Student: The target is glutathione peroxidase from Alphaproteobacteria: MAAERVHGLEFPGIDGEALDLDRFEGQPLLLANTASRCGFTQQYAALQDLWQRYRDQGLVVIGMPSGDFNQELADAEAIRSFCEVNFGIDFPMTDKLATRGPDRHPFFAAVEAQLGAAALPRWNFHKYLVDRDGNLVAAWPSQVRPDSAEIRRAIQSVL

The starting minibinder is: SEEERERKIRKYIKKSEKIIRKFFRKKGKSEERIEKMVEVQRKFYLEGKYWLIRDALESSLEDTSYSEERREYYRKMLEIVKEIEAQ

Co-folded model of the target and the binder:
């Protein structure tokens, strides 16, 4: 039985429009549950570096802000605006998502079904790799930097 | 005086807003988006969250992969937060 394709999931966008991942059909995705002010601020810069490095080869980096961990900002608009002004972030971001509980976004149900409960976010900056067919192929916890050799090799394997 | 200190801080905040508008207009951001960005940054300054802004800008300047134009933007923004902190 085929698992739910990530590109077919609907995400709220922070620009007032849905962030429809169908527009990225056939492209690999690197998604991260993000925050603007946690101990991982350098991970925003690393995500932006991956975006700049691989965007011309089809990779799409997507930030999924959440209020579930270590929250300094009230909403996704404040998170995105702070990041854009002060960190130089220009990769796409969703509106704020719940990562757990009955209202969690379906993406996290897909993570659990395809990669297991250990892959669910336990803190900010969990990363998830989706191949060109929309399958979740890898996940990394917060302490693995986006620009690590491990993540770069995984990205290259799905380009 | 306290009123003069606050006036200087608000003058610096307005300078930061001009820097933001100039940079992001050149990047092609809509006026509507830019004004939301300015509003959020102003709120951070008015709430006294200077260390958050400085930490983010310093982290961005440690990344040598950015263009000189973008690095200069961060330097100008960092100068402003330091001036505000010095008041």
């Amino acid at each position: 039985m085929a698992a739910e394709r990530v590109h077919g999931l609907e995400f709220p966008g922070i620009d007032g429009e849905a962030l429809d991942l169908d527009r990225f059909e056939g492209q690999p995705l690197l998604l991260a549950n993000t925050a603007s002010r946690c101990g991982f601020t350098q991970q925003y810069a690393a995500l932006q570096d991956l975006w700049q490095r691989y965007r011309d080869q089809g990779l799409v980096v997507i930030g999924m802000p959440s209020g579930d961990f270590n929250q300094e900002l009230a909403d996704a608009e404040a998170i995105r605006s702070f990041c854009e002004v002060n960190f130089g972030i220009d990769f796409p971001m969703t509106d704020k998502l719940a990562t757990r509980g009955p209202d969690r976004h379906p993406f996290f149900a897909a993570v659990e079904a395809q990669l297991g409960a250990a892959a669910l976010p336990r803190w900010n900056f969990h990363k998830y790799l989706v191949d060109r067919d929309g399958n979740l192929v890898a996940a990394w916890p917060s302490q693995v930097r986006p620009d690590s050799a491990e993540i770069r090799r995984a990205i290259q394997s799905v380009l | 005086s306290e009123e003069e200190r606050e006036r200087k801080i608000r003058k610096y905040i307005k300078k930061s807003e001009k820097i933001i508008r100039k940079f992001f207009r050149k990047k092609g951001k809509s006026e509507e988006r830019i004004e939301k960005m300015v509003e959020v940054q102003r709120k951070f300054y008015l709430e006294g969250k200077y260390w958050l802004i400085r930490d983010a800008l310093e982290s961005s300047l440690e990344d040598t992969s950015y263009s000189e134009e973008r690095r200069e933007y961060y330097r100008k923004m960092l100068e402003i937060v330091k001036e505000i902190e010095a008041q």

Tutor: Every structure and every effect on binding here is a computational prediction rather than a measurement.

Student: The first step is M37I+A56F+Y66V+Y74E. Binder M37 touches target E84 and V85, A56 touches target F82 and F87, and both tyrosines hydrogen-bond to the backbone around target F87. What happens to the interaction?

Tutor: It is predicted to loosen, so the starting design remains the current lead. No reliable pose emerges. Crowding or lost hydrogen bonds could be responsible, but no single mutation can be blamed.

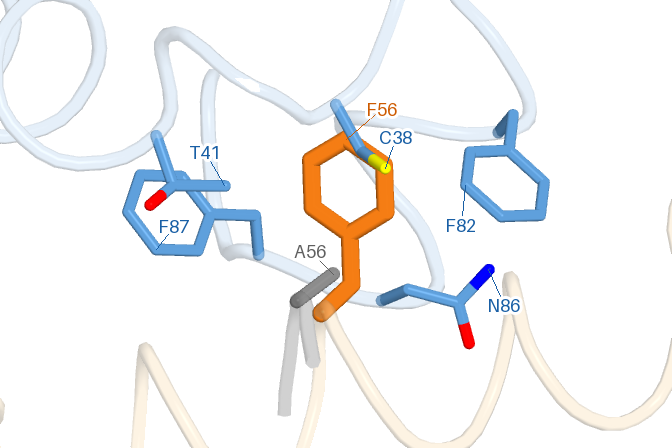
Binder A56F is shown with the old side chain gray, the new one orange, and target residues including F82 and F87 blue. Each close-up shows one of several predicted models, with close polar atoms joined by dashes; the text counts only contacts that most of the models share.

Student: In which direction does I20M+M37L+A56Y+S59V push binding? Binder I20 and M37 meet target V85, A56 meets the two phenylalanines, and S59 grazes target T41 and F87.

Tutor: Sharply downward in the prediction, so the lead stays. The binder's placement is uncertain. Tyrosine may be too bulky at 56, though the other mutations could contribute.

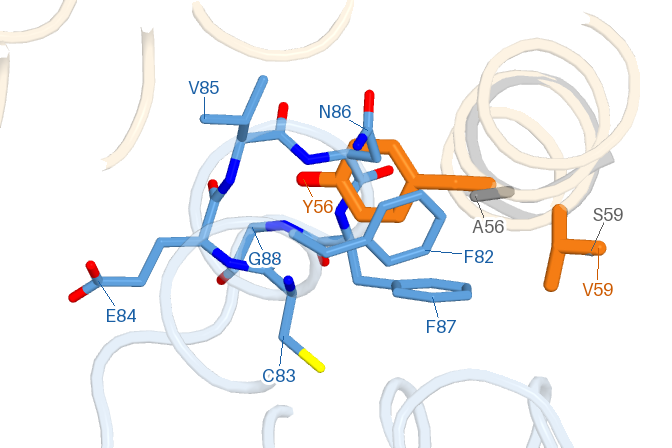
A56Y+S59V is overlaid on the earlier pose, beside target F82 through G88.

Student: What is the expected outcome of A56K alone, replacing the alanine against target F82 and F87?

Tutor: Probably diminished binding, so it is dropped. There is no dependable pose, but a long, charged side chain plausibly fits poorly against those aromatic rings.

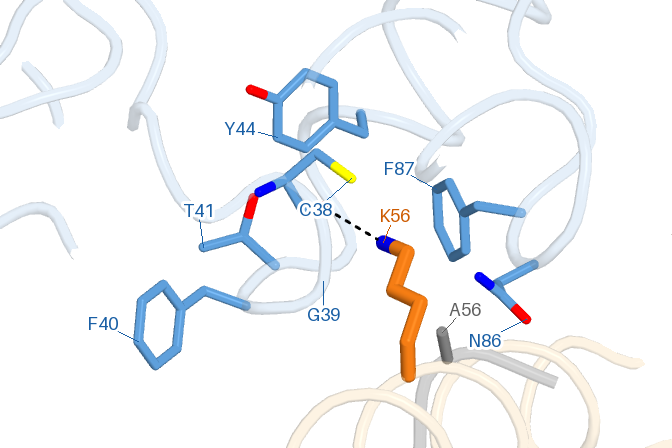
A56K is shown with target residues including T41, N86 and F87.

Student: Up, down or flat for S1G+M37L? Binder S1 has no lasting contact, and M37 rests on target E84 and V85.

Tutor: Flat, as modelled, and neither is kept. Binder L37 retains both partners and adds target S81, suggesting that leucine can do methionine's packing job.

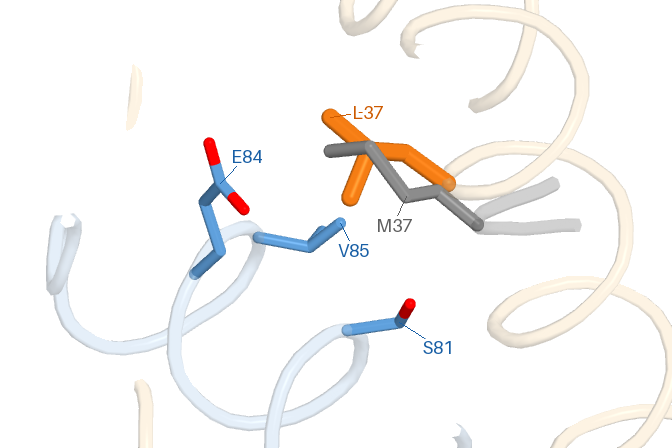
M37L is shown with target S81, E84 and V85.

Student: Does K36Y+K49R+D63K+S65W sacrifice binding strength? Binder K36 lies against target E77, while the others skim target E72, A45, and D49 with Q52, respectively.

Tutor: No, predicted strength is preserved, and the lead is unchanged. Binder Y36 adds contacts with target A78 and S81, and W65 covers target D49 and Q52. Contacts lost elsewhere, including those to target L73 and R37, may offset the gains.

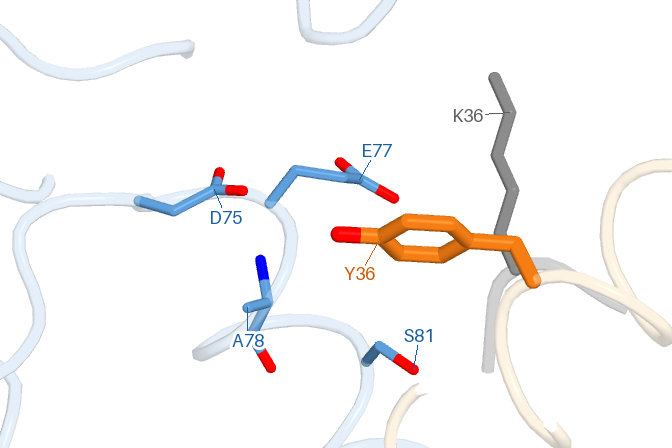
K36Y is shown with target D75, E77, A78 and S81.

Student: What does R70K do to the interaction? The arginine only brushes target G88.

Tutor: Nothing notable; the modelled interaction holds, and the lead keeps arginine. The lysine hydrogen-bonds to the backbone of target G88, but binder F44 loses target L73, perhaps an even trade.

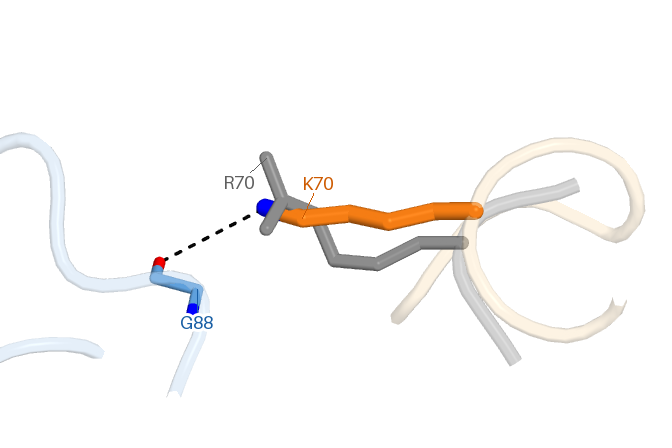
R70K is shown with target G88.

Student: Binder L57 sits against target N86. Which way does L57F push binding?

Tutor: Downward, by prediction, so leucine stays. No trustworthy pose is available to explain it, though a large, wholly nonpolar ring may suit that asparagine poorly.

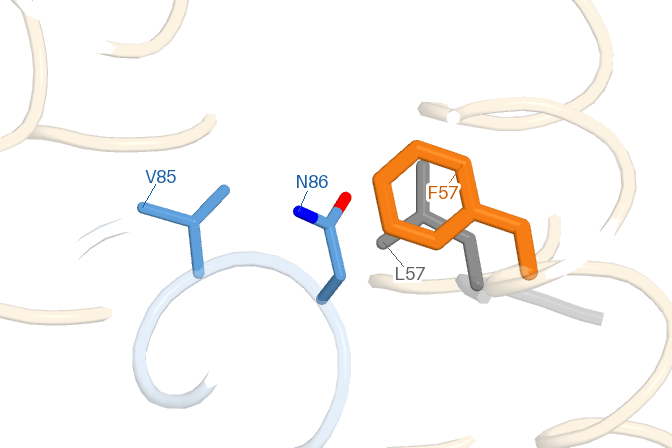
L57F is shown with target V85 and N86.

Student: What is expected of S59A+D63Q+R70Q+K82R? Binder S59 grazes target T41 and F87, loop residue D63 grazes target A45, R70 brushes target G88, and K82 has no steady partner.

Tutor: Probably improved binding, and all four enter the current lead. Binder A59 settles against target Q42, and Q63 against target A45. Binder Q70 hydrogen-bonds to target Q52, and the unchanged S65 to target D49 and Q52. Removing a negative charge near D49 may let the loop approach, but the credit cannot be divided.

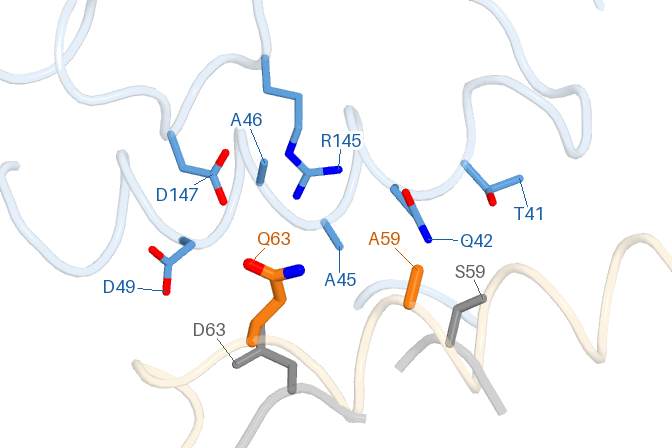
S59A+D63Q is shown with target residues including Q42, A45 and D49.

Student: Up, down or flat for M37E+A56I? The methionine touches target E84 and V85, and the alanine target F82 and F87.

Tutor: Far down in the prediction, so both are discarded. The binder finds no convincing placement. Glutamate might repel target E84, and isoleucine might crowd the phenylalanines.

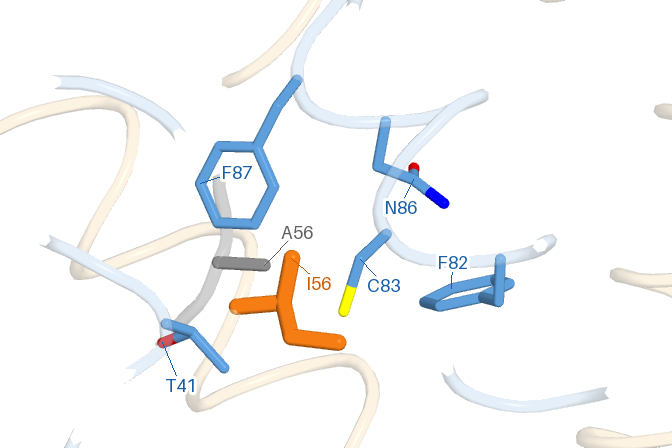
A56I is shown with target residues including F82, N86 and F87.

Student: Does A56V+L57M sacrifice strength? These neighbours in the binder's third helix touch the target's phenylalanines and N86, respectively.

Tutor: Yes, predicted strength falls, and the lead stands. Binder V56 touches target T41, F82, N86 and F87, and M57 keeps N86, but the backbone of binder S65 loses its hydrogen bond to target Q52. Added bulk may shift the helix and its adjoining loop, though either mutation could be responsible.

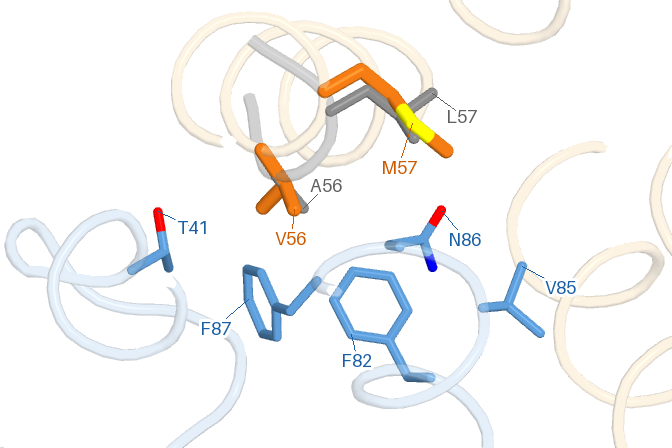
A56V+L57M is shown with target T41, F82, V85, N86 and F87.

Student: What does R33H+Q70T do? Binder R33 forms salt bridges with target E77 and E84, hydrogen-bonds to S81 and lies near the like-charged R80. Binder Q70 hydrogen-bonds to target Q52.

Tutor: It loosens the computed interaction and is not kept. Binder H33 makes only a hydrogen bond to target E84, T70 has no stable contact, and binder K29 loses its salt bridge to E84. Shorter reach and lost charge pairing probably contribute.

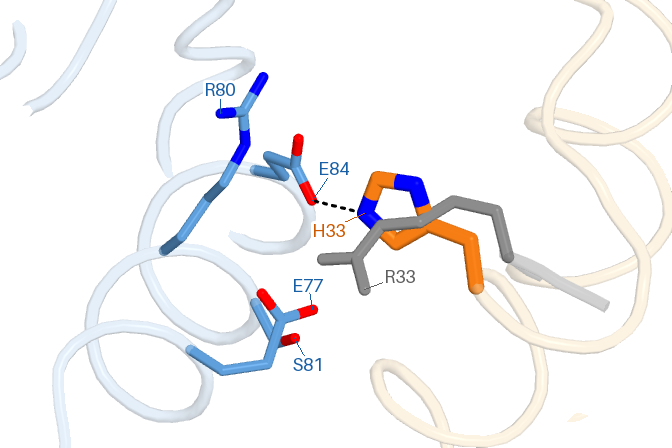
R33H is shown with target E77, R80, S81 and E84.

Student: In which direction does Y74K push binding? This fourth-helix tyrosine leans on target F87 and hydrogen-bonds to the backbones of F87 and G88.

Tutor: Upward, as predicted, making this the current lead. The lysine keeps the bond to target F87, while binder S60 loses its bond to target N86. These contacts do not explain the gain.

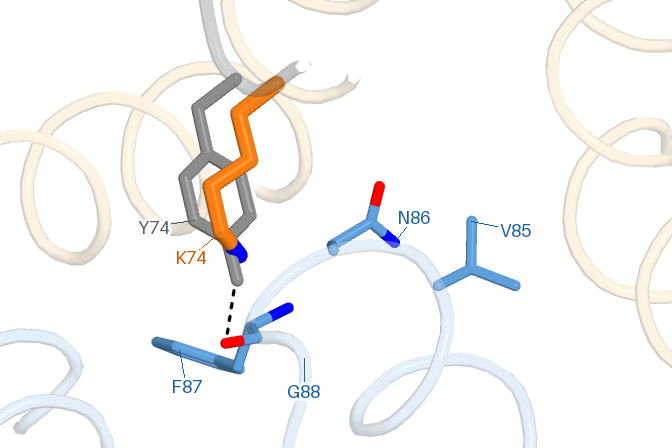
Y74K is shown with target V85 through G88.

Student: What is the expected outcome of I53V, where the isoleucine rests on target N86?

Tutor: Probably unchanged binding, so isoleucine remains. The shorter valine hardly reaches target F82 and N86, suggesting that this packing contributes little.

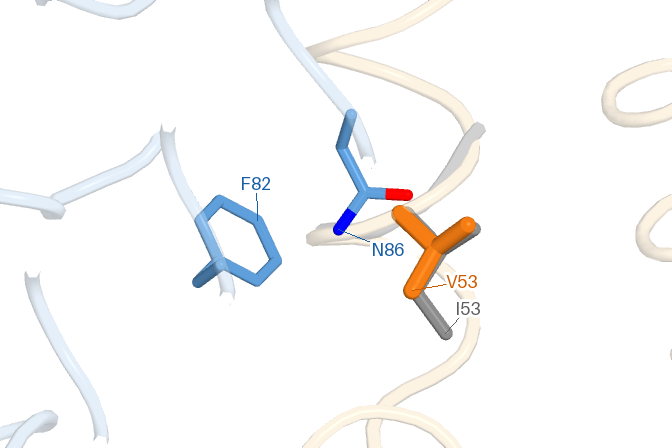
I53V is shown with target F82 and N86.

Student: Up, down or flat for A56L? The alanine now touches target F82, N86 and F87.

Tutor: Down, in the prediction, and alanine stays. Leucine additionally reaches target C38 and T41, but binder Q63 loses target D49, and binder S65 its bonds to target Q52. A larger residue here seems to gain local contacts at the loop's expense.

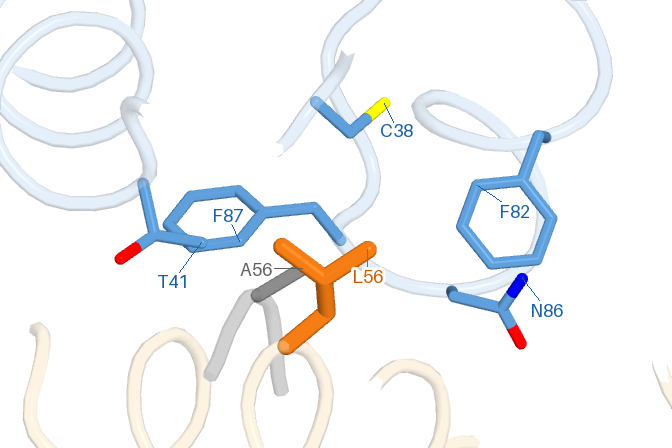
A56L is shown with target C38, T41, F82, N86 and F87.

Student: Does L57H, replacing the leucine against target N86, sacrifice strength?

Tutor: No, predicted strength improves greatly, and this becomes the current lead. Histidine still lies against N86 and hydrogen-bonds to both its side chain and backbone. Binder Q63 gains target A46 and D147, and binder T64 bonds to target D49, although binder A56 loses target F82 and binder K74 its bond to target F87. Histidine probably succeeds by offering asparagine a polar partner, which leucine, phenylalanine and methionine do not.

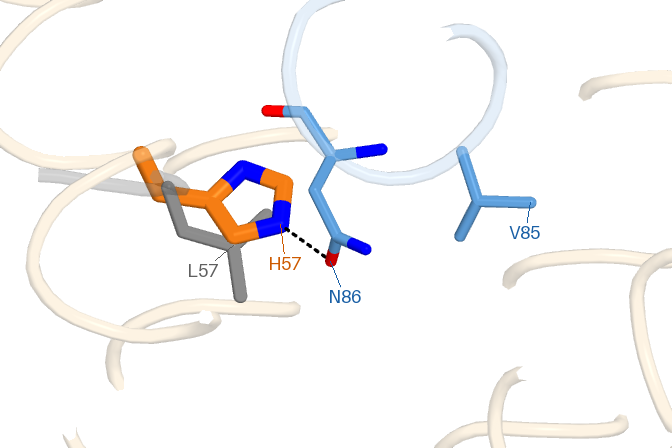
L57H is shown with target V85 and N86.

Student: What does K49L+S65T do? Both sit in binder loops, where K49 has no steady partner and S65 hydrogen-bonds to target D49 and Q52.

Tutor: It tightens the predicted interaction, and both are kept. Binder L49 lies against target R37. Binder T65 gives up the bonds to target Q52 but still bonds to D49, and nestles against D49, Q52 and R53. Binder L52 loses target F82. Extra nonpolar packing at either mutated site could explain the gain.

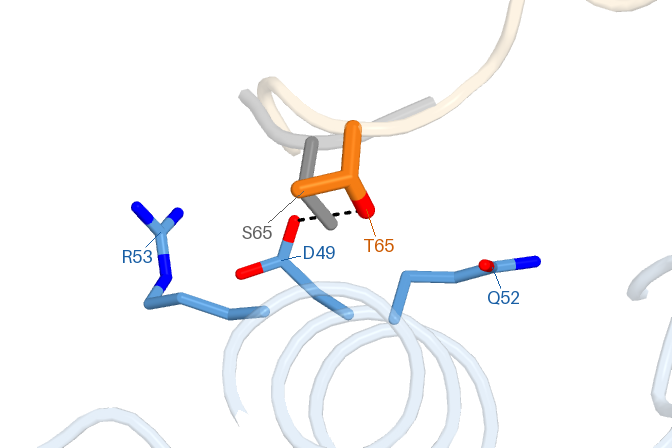
S65T is shown with target D49, Q52 and R53.

Student: Which design is best overall?

Tutor: The one carrying K49L+L57H+S59A+D63Q+S65T+R70Q+Y74K+K82R, predicted to bind far better than the start, with a confidently modelled interface: SEEERERKIRKYIKKSEKIIRKFFRKKGKSEERIEKMVEVQRKFYLEGLYWLIRDAHEASLEQTTYSEEQREYKRKMLEIVREIEAQ

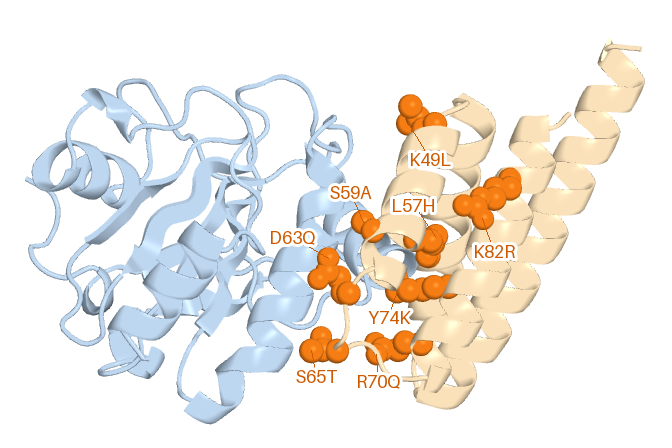
The final complex shows the target in pale blue and the binder in pale orange, with side chains that differ from the start as orange spheres.

Student: What does this target want from a binder?

Tutor: The predictions favor nonpolar binder residues at 20, 24, 37, 40 and 44 around target F82 and V85, flanked by positive K29 and R33 facing the acidic patch of target E77 and E84. They favor a small alanine at binder 56, a hydrogen-bonding histidine at 57 against target N86, and lysine over tyrosine at 74.

They also favor a small residue at binder 59, neutral polar residues at 63, 65 and 70 along the target helix bearing D49 and Q52, and leucine at binder 49 beside target R37, though that evidence comes from grouped mutations. They argue against enlarging binder 56 or placing phenylalanine at 57 and, less certainly, against an acid at 37 or giving up R33.